# Fitting a nanobody to an S4 domain protein

The target is an RNA-binding S4 domain-containing protein from Lactobacillales, and the sequence shown may be just one domain of it.

Target sequence: MFNNENEGWILKQQVILETEFMTLGQMLKETTVIGSGGQAKWYLAENTVLVDGEPENRRGRKLYPGMMIEVPDVGTFFMVKKGKVNNEAE

Starting binder, a 125-residue nanobody: QVQLVESGGGVVQTGDSLMLSCTVSGHTLSDLSAGWFRQTPRKQREFVAAIGRSGVLVIYGNSVKGRFTVSRDNAKNMVYLRMNSLKPEDTAVYFCAVVRPSGGLKTEPSAYDYWGQGTQVTVSS

In silico complex, binder last:
Amino acid sequence: MFNNENEGWILKQQVILETEFMTLGQMLKETTVIGSGGQAKWYLAENTVLVDGEPENRRGRKLYPGMMIEVPDVGTFFMVKKGKVNNEAE
Amino acid sequence: QVQLVESGGGVVQTGDSLMLSCTVSGHTLSDLSAGWFRQTPRKQREFVAAIGRSGVLVIYGNSVKGRFTVSRDNAKNMVYLRMNSLKPEDTAVYFCAVVRPSGGLKTEPSAYDYWGQGTQVTVSS
Repeated sequence: MFNNENEGWILKQQVILETEFMTLGQMLKETTVIGSGGQAKWYLAENTVLVDGEPENRRGRKLYPGMMIEVPDVGTFFMVKKGKVNNEAE
Repeated sequence: QVQLVESGGGVVQTGDSLMLSCTVSGHTLSDLSAGWFRQTPRKQREFVAAIGRSGVLVIYGNSVKGRFTVSRDNAKNMVYLRMNSLKPEDTAVYFCAVVRPSGGLKTEPSAYDYWGQGTQVTVSS
């Protein structure tokens, strides 16, 4: 499965941070994983989201540049500071 | 009826910059994710870049990462592709496309609902 993983992970989606951070709930809304911020608590209760490989169920979890978020059946998101278009998302 | 029109293509030299625009009409762009694709006569359509509704979420193809920047202006119903450090290998017809988002950005052409007719970019040595 290495070739399939290379094809999938090689195009990681970047979430651009204009401020110091955004919360996990905000990230889920911005990526349209959820339709509104009010859905975040239910979504996280029903779906195991990983932040840097660790399960996270708090919508208030702060996400900083360099963190990787894995959302089941959706994809992997990489937090980047505004102004950086780089290969850190490899 | 949703229509997309690309503009800004042309002939440039290796190392030049160029900015493509995509004007979207018939729908509010802020409801849509957008993507840029390119195609040469002998190859399948290649993913270039995509951007989420608010501009916060982006993804780039590996061949353009670090050189190209996708952006959008929802008030003007426009999507942009700024291409820096152009190479002859970037020569292609560039297409913009849009889709109603459903969790993350899509990189497959078949995921996009509406397409422009394309604009030619030619990069000379």

Numbering is sequential along each chain, not by an antibody scheme. The site includes a target strand running from Gln13 to Ile16, the loop before it, and a helix end around Glu30 and Thr31. The binder's CDR2 loop pairs with the strand, while CDR3 reaches Gln13, Thr31 and Thr32.

Every structure here is modeled, and every verdict on binding is a prediction, not a measurement. Mutated residues always belong to the binder, and the residues they touch belong to the target.

## Mutant 1

Arg53 grazes Thr32, Leu57 rests against Gln13, Thr31 and Phe77, and the backbones of Gly103 and Leu105 hydrogen-bond to Thr32 and Gln13, respectively. Where do Arg53 to Asp, Leu57 to Asp, Gly103 to Ser and Leu105 to Trp place the mutant relative to the starting design?

Far behind in predicted binding, with no reliable pose. Putting a charge against the ring of Phe77 may be costly, though any of the mutations could contribute.

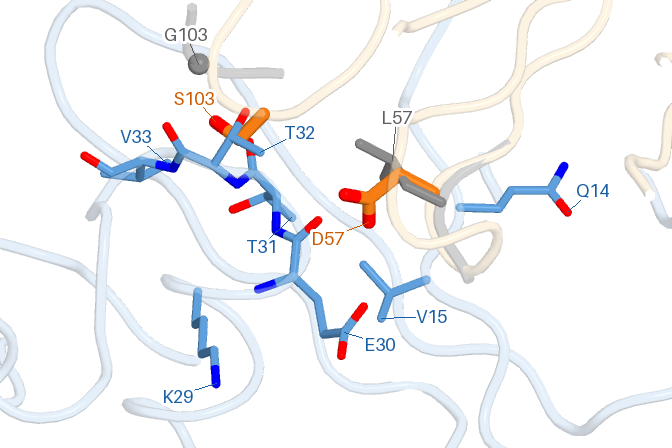
Leu57 to Asp and Gly103 to Ser are laid onto the earlier pose near Glu30, Thr31 and Thr32, with old side chains gray, new ones orange and target residues blue. Each close-up shows one of several predicted models, with close polar atoms joined by dashes; only those that persist from model to model count as bonds in the text.

## Mutant 2

Val58 pairs its backbone with Gln14 and leans on Gln14 and Ile16, while Ile59 meets Leu11, Lys12 and Gln13. With Val58 to Arg and Ile59 to Lys, does the binder hold more tightly?

No, far less tightly in the prediction, and its position is uncertain. Long, charged side chains probably make poor substitutes for compact ones beside the greasy Leu11 and Ile16.

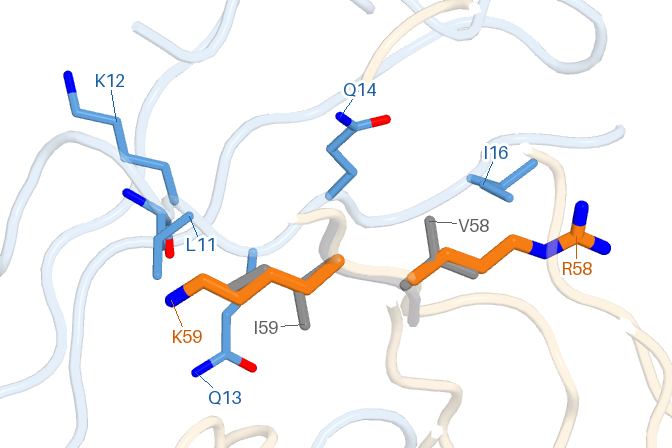
Val58 to Arg and Ile59 to Lys are overlaid on the earlier pose beside Leu11, Lys12, Gln14 and Ile16.

## Mutant 3

Gly55 brushes Ile16, Ile59 lies along Leu11 to Gln13, and Gly104 makes a backbone-to-backbone hydrogen bond with Thr31. Do Gly55 to Ile, Ile59 to Leu and Gly104 to Asn strengthen or weaken the complex?

They are predicted to weaken it greatly, leaving no trustworthy pose. Glycine permits backbone shapes that other residues resist, so replacing two may strain the loops.

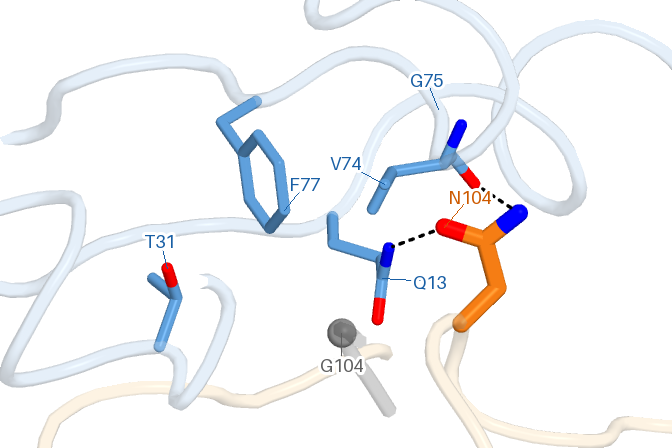
Gly104 to Asn is shown near Gln13, Thr31, Val74 and Phe77.

## Mutant 4

Val56 pairs its backbone with Ile16 and touches Glu30. The backbones of Val58, Gly104 and Leu105 bond to Gln14, Thr31 and Gln13. Would binding be better or worse after Val56 to Met, Val58 to Thr, Gly104 to Gln and Leu105 to Asn?

Much worse, the model suggests, and it cannot place the binder with confidence. Backbone bonds can survive substitution in principle, but these side chains may shift the loops that present them.

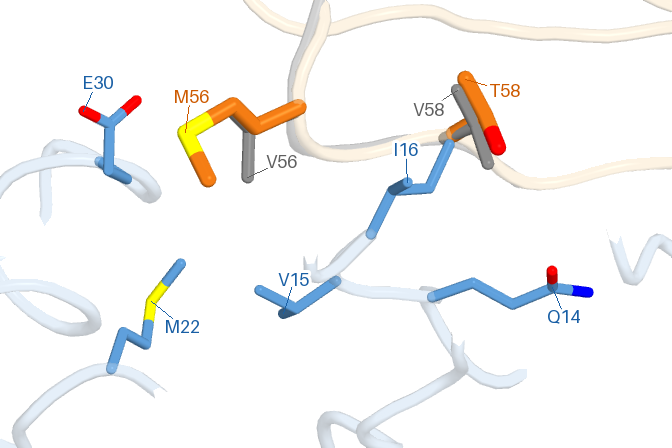
Val56 to Met and Val58 to Thr are superimposed on the earlier pose by Gln14, Ile16 and Glu30.

## Mutant 5

Val58 and Ile59 line the target strand, and Gly104 bonds to Thr31. Do Val58 to Ile, Ile59 to Met and Gly104 to Met make a weaker or stronger partner?

A much weaker one is predicted, without a dependable pose. All the new side chains are hydrophobic, so greasiness alone does not seem to be enough.

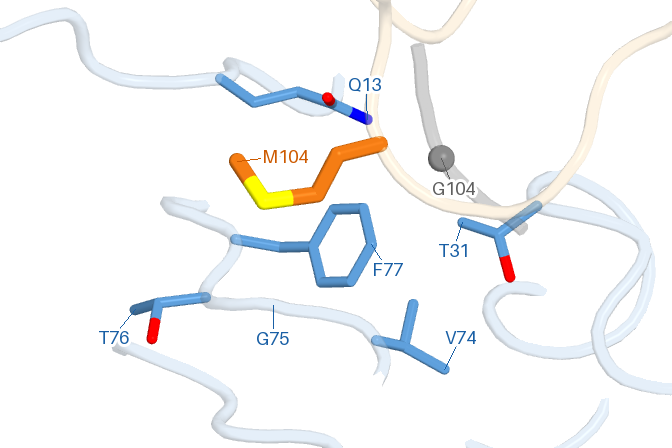
Gly104 to Met is drawn with Gln13, Thr31, Val74 and Phe77.

## Mutant 6

Ser102 only skims Thr32, and Gly104 holds its backbone bond to Thr31. Where do Ser102 to Ala and Gly104 to Asn leave the mutant?

Behind the starting design in predicted binding, with its placement unresolved. Asn104 also appears in mutant 3, hinting that this polar side chain fits poorly, although it is never tested alone.

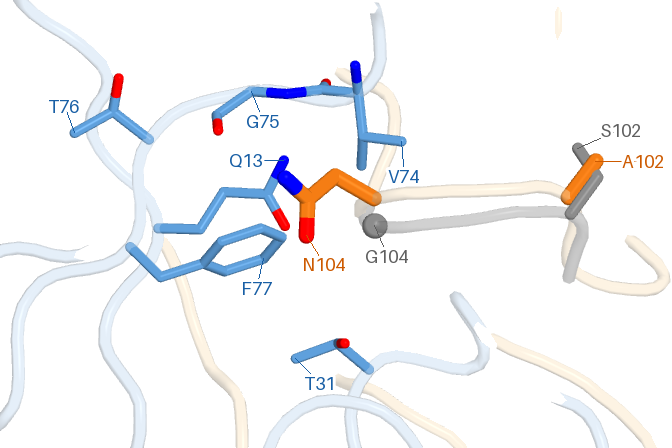
Ser102 to Ala and Gly104 to Asn are laid onto the earlier pose near Gln13, Thr31 and Val74.

## Mutant 7

Ile59 covers Leu11 to Gln13, Pro101 rests on Thr32, and the backbones of Gly103 and Gly104 bond to Thr32 and Thr31. Do Ile59 to Val, Pro101 to Ser, Gly103 to Tyr and Gly104 to Leu give tighter binding?

Yes, tighter by prediction, and this becomes the best design so far. Tyr103 lies on Thr32, Val33 and Val74, and Leu104 on Gln13, Val74 and Phe77. Both lose their backbone bonds, but the backbone of the binder's Ser102 now bonds to Thr32. Val59 lets go of Lys12, and Ser101 hardly reaches Thr32. Covering the hydrophobic patch around Val74 plausibly outweighs the losses.

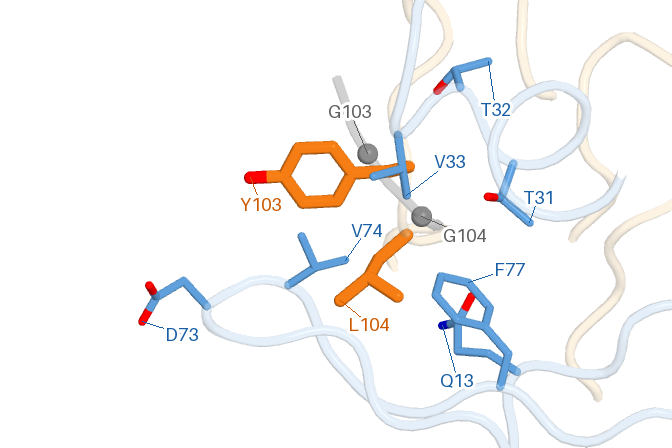
Gly103 to Tyr and Gly104 to Leu are shown with Thr32, Val33, Val74 and Phe77.

## Mutant 8

Tyr103 and Leu104 now cover the Val74 patch, flanked by backbone bonds from Ser102 to Thr32 and from Leu105 to Gln13. Do Ser102 to Ala, Tyr103 to Phe, Leu104 to Ile and Leu105 to Val strengthen or weaken the complex?

They weaken the modeled complex sharply, and no convincing pose emerges. Isoleucine and valine branch next to the backbone, which may distort this stretch of CDR3.

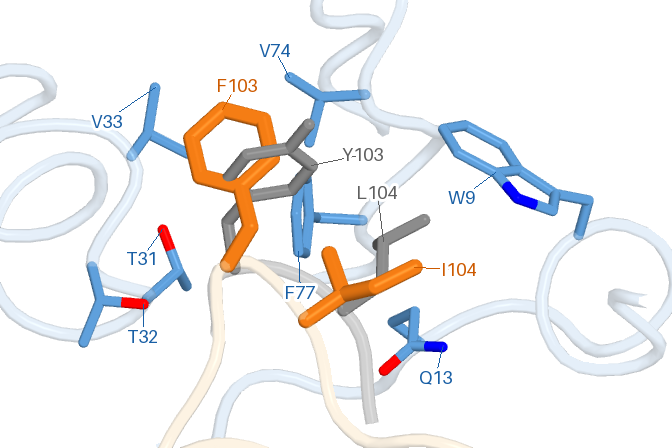
Tyr103 to Phe and Leu104 to Ile appear beside Gln13, Val33, Val74 and Phe77.

## Mutant 9

Val56 touches Val15 and Glu30, Val58 touches Ile16, and both pair with the target strand. Would Val56 to His and Val58 to Asp bind better or worse?

Far worse, according to the prediction, with no settled pose. Aspartate favors strands much less than valine does and would put a charge against Ile16, which may undo the pairing.

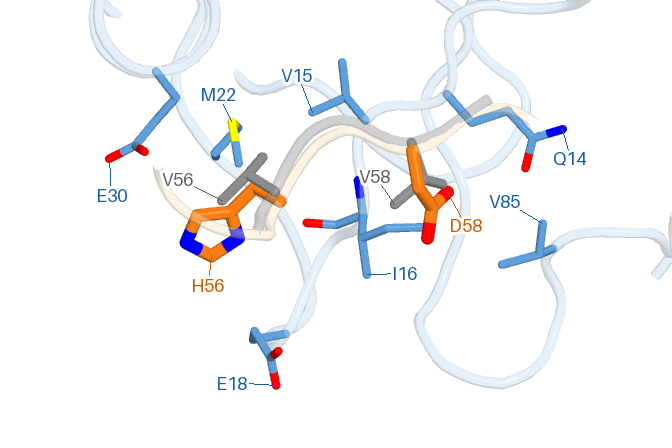
Val56 to His and Val58 to Asp are overlaid on the earlier pose near Gln14, Ile16 and Glu30.

## Mutant 10

Val58 pairs with Gln14 and leans on Ile16, while Ser101 and Thr107 just brush Thr32 and Leu11, respectively. Do Val58 to Thr, Ser101 to Tyr and Thr107 to Ile yield a weaker or stronger partner?

Much weaker, the calculation suggests. Thr58 keeps valine's contacts, Ile107 settles on Leu11, and Tyr101 finds no lasting hold on the target. These contacts do not explain so large a drop.

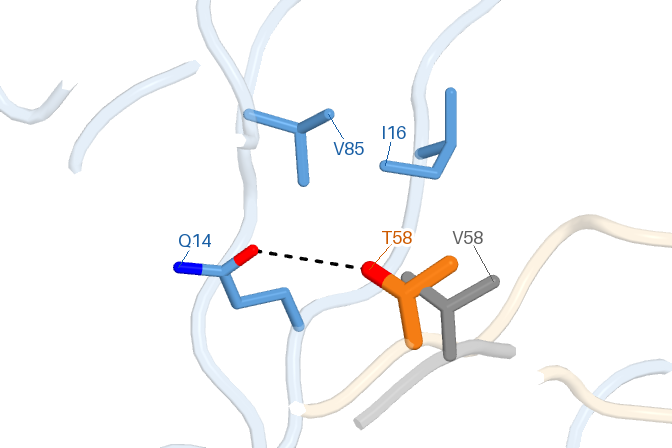
Val58 to Thr is shown with Gln14, Ile16 and Val85.

## Mutant 11

Ser54 hydrogen-bonds to Glu30, and Tyr103 spreads over Thr32, Val33 and Val74. With Ser54 to Thr and Tyr103 to Pro, where does the mutant stand against the best design so far?

Ahead in predicted binding, so both mutations are kept. Thr54 retains the bond to Glu30, and Pro103 stays on Val33 and Val74. The binder's Leu104 adds contact with Gly75, while Ser102 loses its bond to Thr32. Proline may stiffen the loop while still covering the patch, though Thr54 could share the credit.

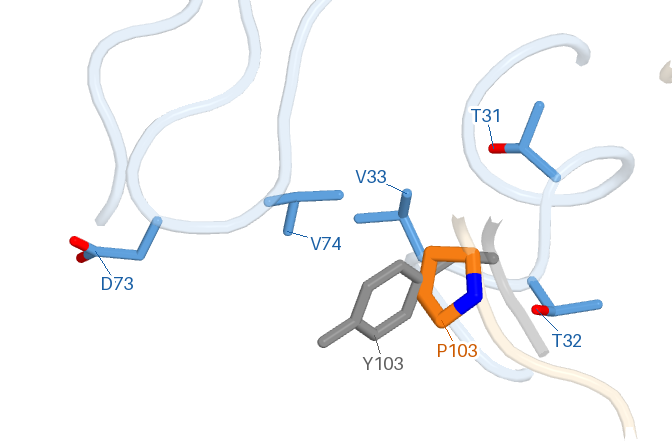
Tyr103 to Pro is drawn beside Thr32, Val33 and Val74.

## Mutant 12

Val56 pairs with Ile16 and touches Glu30, Leu104 contacts Gln13, Val74, Gly75 and Phe77, and Leu105 bonds through its backbone to Gln13. Do Val56 to Asn, Leu104 to Val and Leu105 to Thr tighten binding?

No, the computed binding is far looser. Asn56 and Thr105 keep their backbone bonds and add hydrogen bonds to Glu30 and Gln13, respectively. But Val104 no longer reaches Gly75 or Phe77, and the binder's Leu57 slips off Gln14. The new bonds apparently cannot make up for poorer packing or an altered CDR3 shape.

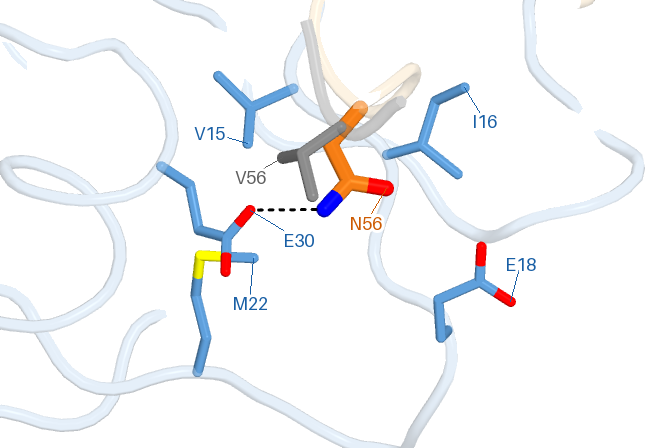
Val56 to Asn is shown among Val15, Ile16 and Glu30.

## Mutant 13

Leu57 sits against Gln13, Gln14 and Phe77, Val59 against Leu11 and Gln13, and the Leu105 backbone bonds to Gln13. Do Leu57 to Val, Val59 to Ile and Leu105 to Phe strengthen or weaken the complex?

They weaken it severely in the model, which finds no firm pose. Ile59 is compatible with the starting pose, so suspicion falls more on shortening residue 57 or enlarging residue 105.

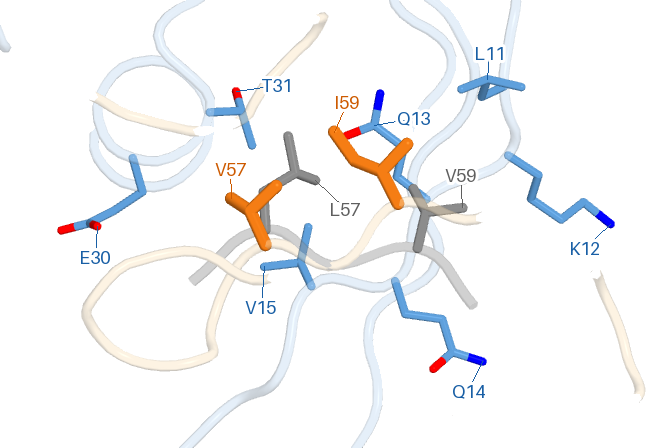
Leu57 to Val and Val59 to Ile appear with Leu11, Gln13, Gln14 and Thr31.

## Mutant 14

Thr54 bonds to Glu30, Val58 meets Gln14 and Ile16, Leu105 bonds to Gln13, and Thr107 now rests on Leu11. Would binding be better or worse after Thr54 to Ile, Val58 to Arg, Leu105 to Met and Thr107 to Asp?

It is expected to be much worse, and the pose is unreliable. Isoleucine has no hydroxyl to offer Glu30, and new charges would face Ile16 and Leu11. Any of these could hurt.

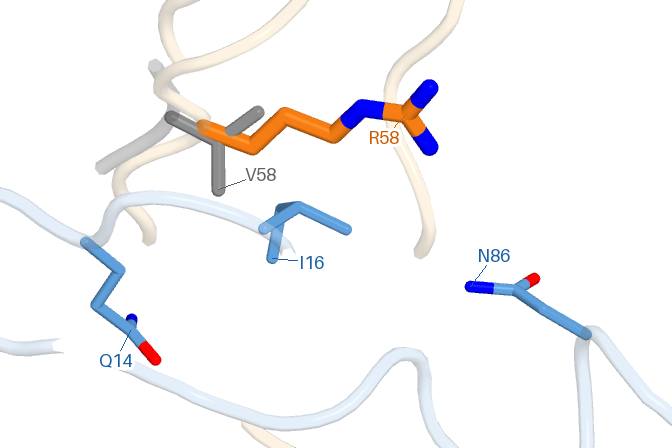
Val58 to Arg is superimposed on the earlier pose near Gln14, Ile16 and Asn86.

## Mutant 15

Arg53 lies on Thr32, Val59 on Leu11 and Gln13, and Pro103 on Val33 and Val74, while Asp113 has no persistent contact. Do Arg53 to Lys, Val59 to Ile, Pro103 to Arg and Asp113 to Glu make a weaker or stronger partner?

A far weaker one, by prediction. Arg103 keeps proline's contacts and bonds to the backbones of Thr32 and Val33. Ile59 trades Gln13 for Lys12, Lys53 only grazes Thr32, and Glu113 stays clear. Other contacts shift both ways, with the binder's Leu104 leaving Gly75 and Thr107 leaving Leu11. Lost rigidity may matter, but the contacts offer no clear cause.

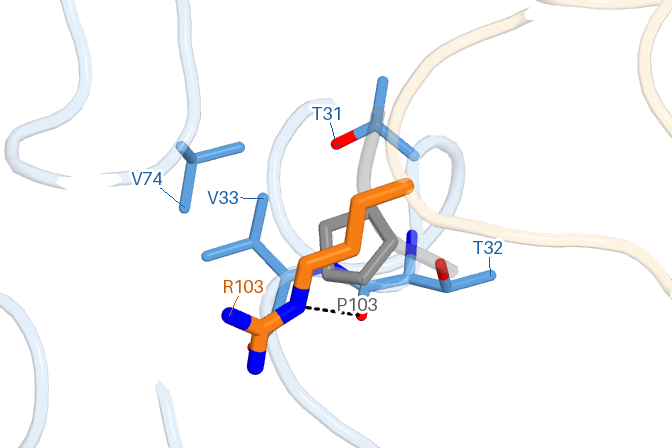
Pro103 to Arg is drawn with Thr32, Val33 and Val74.

## Mutant 16

Leu57 touches Gln13, Gln14 and Phe77, Val58 pairs with Gln14 beside Ile16, and the Leu105 backbone bonds to Gln13. Where do Leu57 to Asn, Val58 to Arg and Leu105 to Pro put the mutant?

Far behind the best design so far in predicted binding, with no credible pose. The CDR2 mutations replace hydrophobic packing with polar groups, and proline lacks a backbone NH, which could disrupt the bond to Gln13.

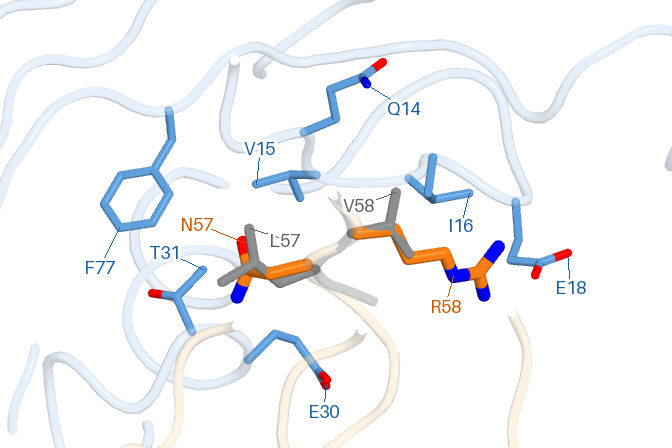
Leu57 to Asn and Val58 to Arg are laid onto the earlier pose by Gln14, Ile16 and Phe77.

## Mutant 17

Arg53 rests on Thr32, Val56 pairs with Ile16 and touches Glu30, and Leu104 contacts Gln13, Val74, Gly75 and Phe77. Do Arg53 to Glu, Val56 to Asn and Leu104 to Gly give tighter binding?

Yes, tighter in the model, and all three are carried forward. Asn56 keeps its contacts and adds a hydrogen bond to Glu30, while Glu53 scarcely meets Thr32. Gly104 gives up leucine's packing but regains the backbone bond to Thr31. The binder's Pro103 gains Thr32, and Leu57 loses Gln14.

Asn56 also appears in mutant 12, so it is no guarantee of improvement. With proline covering the patch, glycine may let CDR3 settle against Thr31.

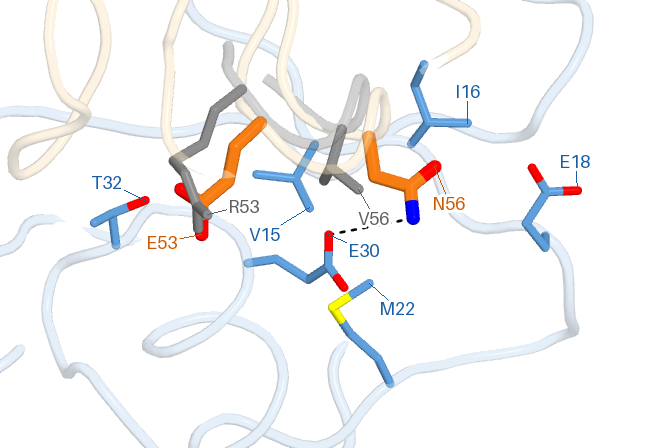
Val56 to Asn and Arg53 to Glu are shown with Ile16, Glu30 and Thr32.

## The final design

Mutant 17 is the best overall, with a confidently modeled interface and far better predicted binding than the start. It differs from the start at Glu53, Thr54, Asn56, Val59, Ser101 and Pro103.

Final sequence: QVQLVESGGGVVQTGDSLMLSCTVSGHTLSDLSAGWFRQTPRKQREFVAAIGETGNLVVYGNSVKGRFTVSRDNAKNMVYLRMNSLKPEDTAVYFCAVVRSSPGLKTEPSAYDYWGQGTQVTVSS

Its framework also takes part: Phe47 touches the target's Leu11, Tyr60 lies on Val85 and Asn86, and the backbones of Gly66 and Phe68 bond to Asn86.

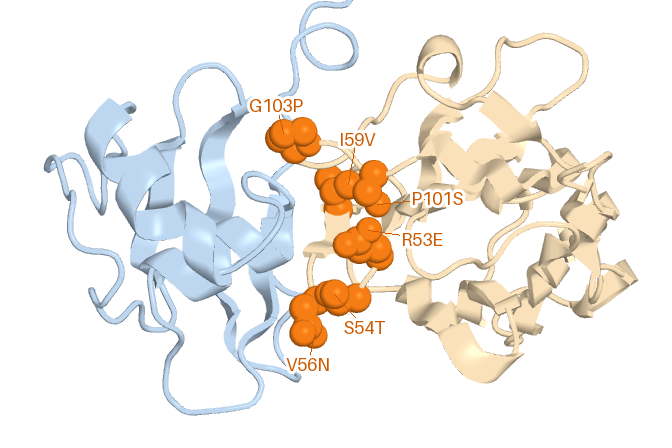
The final complex has the target in pale blue, the binder in pale orange, and side chains that differ from the start as orange spheres.

## What this target wants

The predictions favor a CDR2 that pairs its backbone with the target's Gln14 and Ile16 and presents hydrophobic side chains: Leu57 against Phe77, Val58 against Ile16 and Val59 against Leu11. Beside the target's Glu30, they favor small hydrogen-bond donors such as Thr54 and Asn56.

In CDR3, they favor covering the target's Val33 and Val74, as Pro103 does, with Gly104 and Leu105 making backbone bonds to Thr31 and Gln13. Leucine can also serve at 104, where it reaches Phe77.

They disfavor charged or polar residues at 57 to 59, replacing Leu105, and adding hydrogen bonds at the expense of fit. Because the mutations always come in groups, these preferences are inferences from combinations rather than rules for single residues.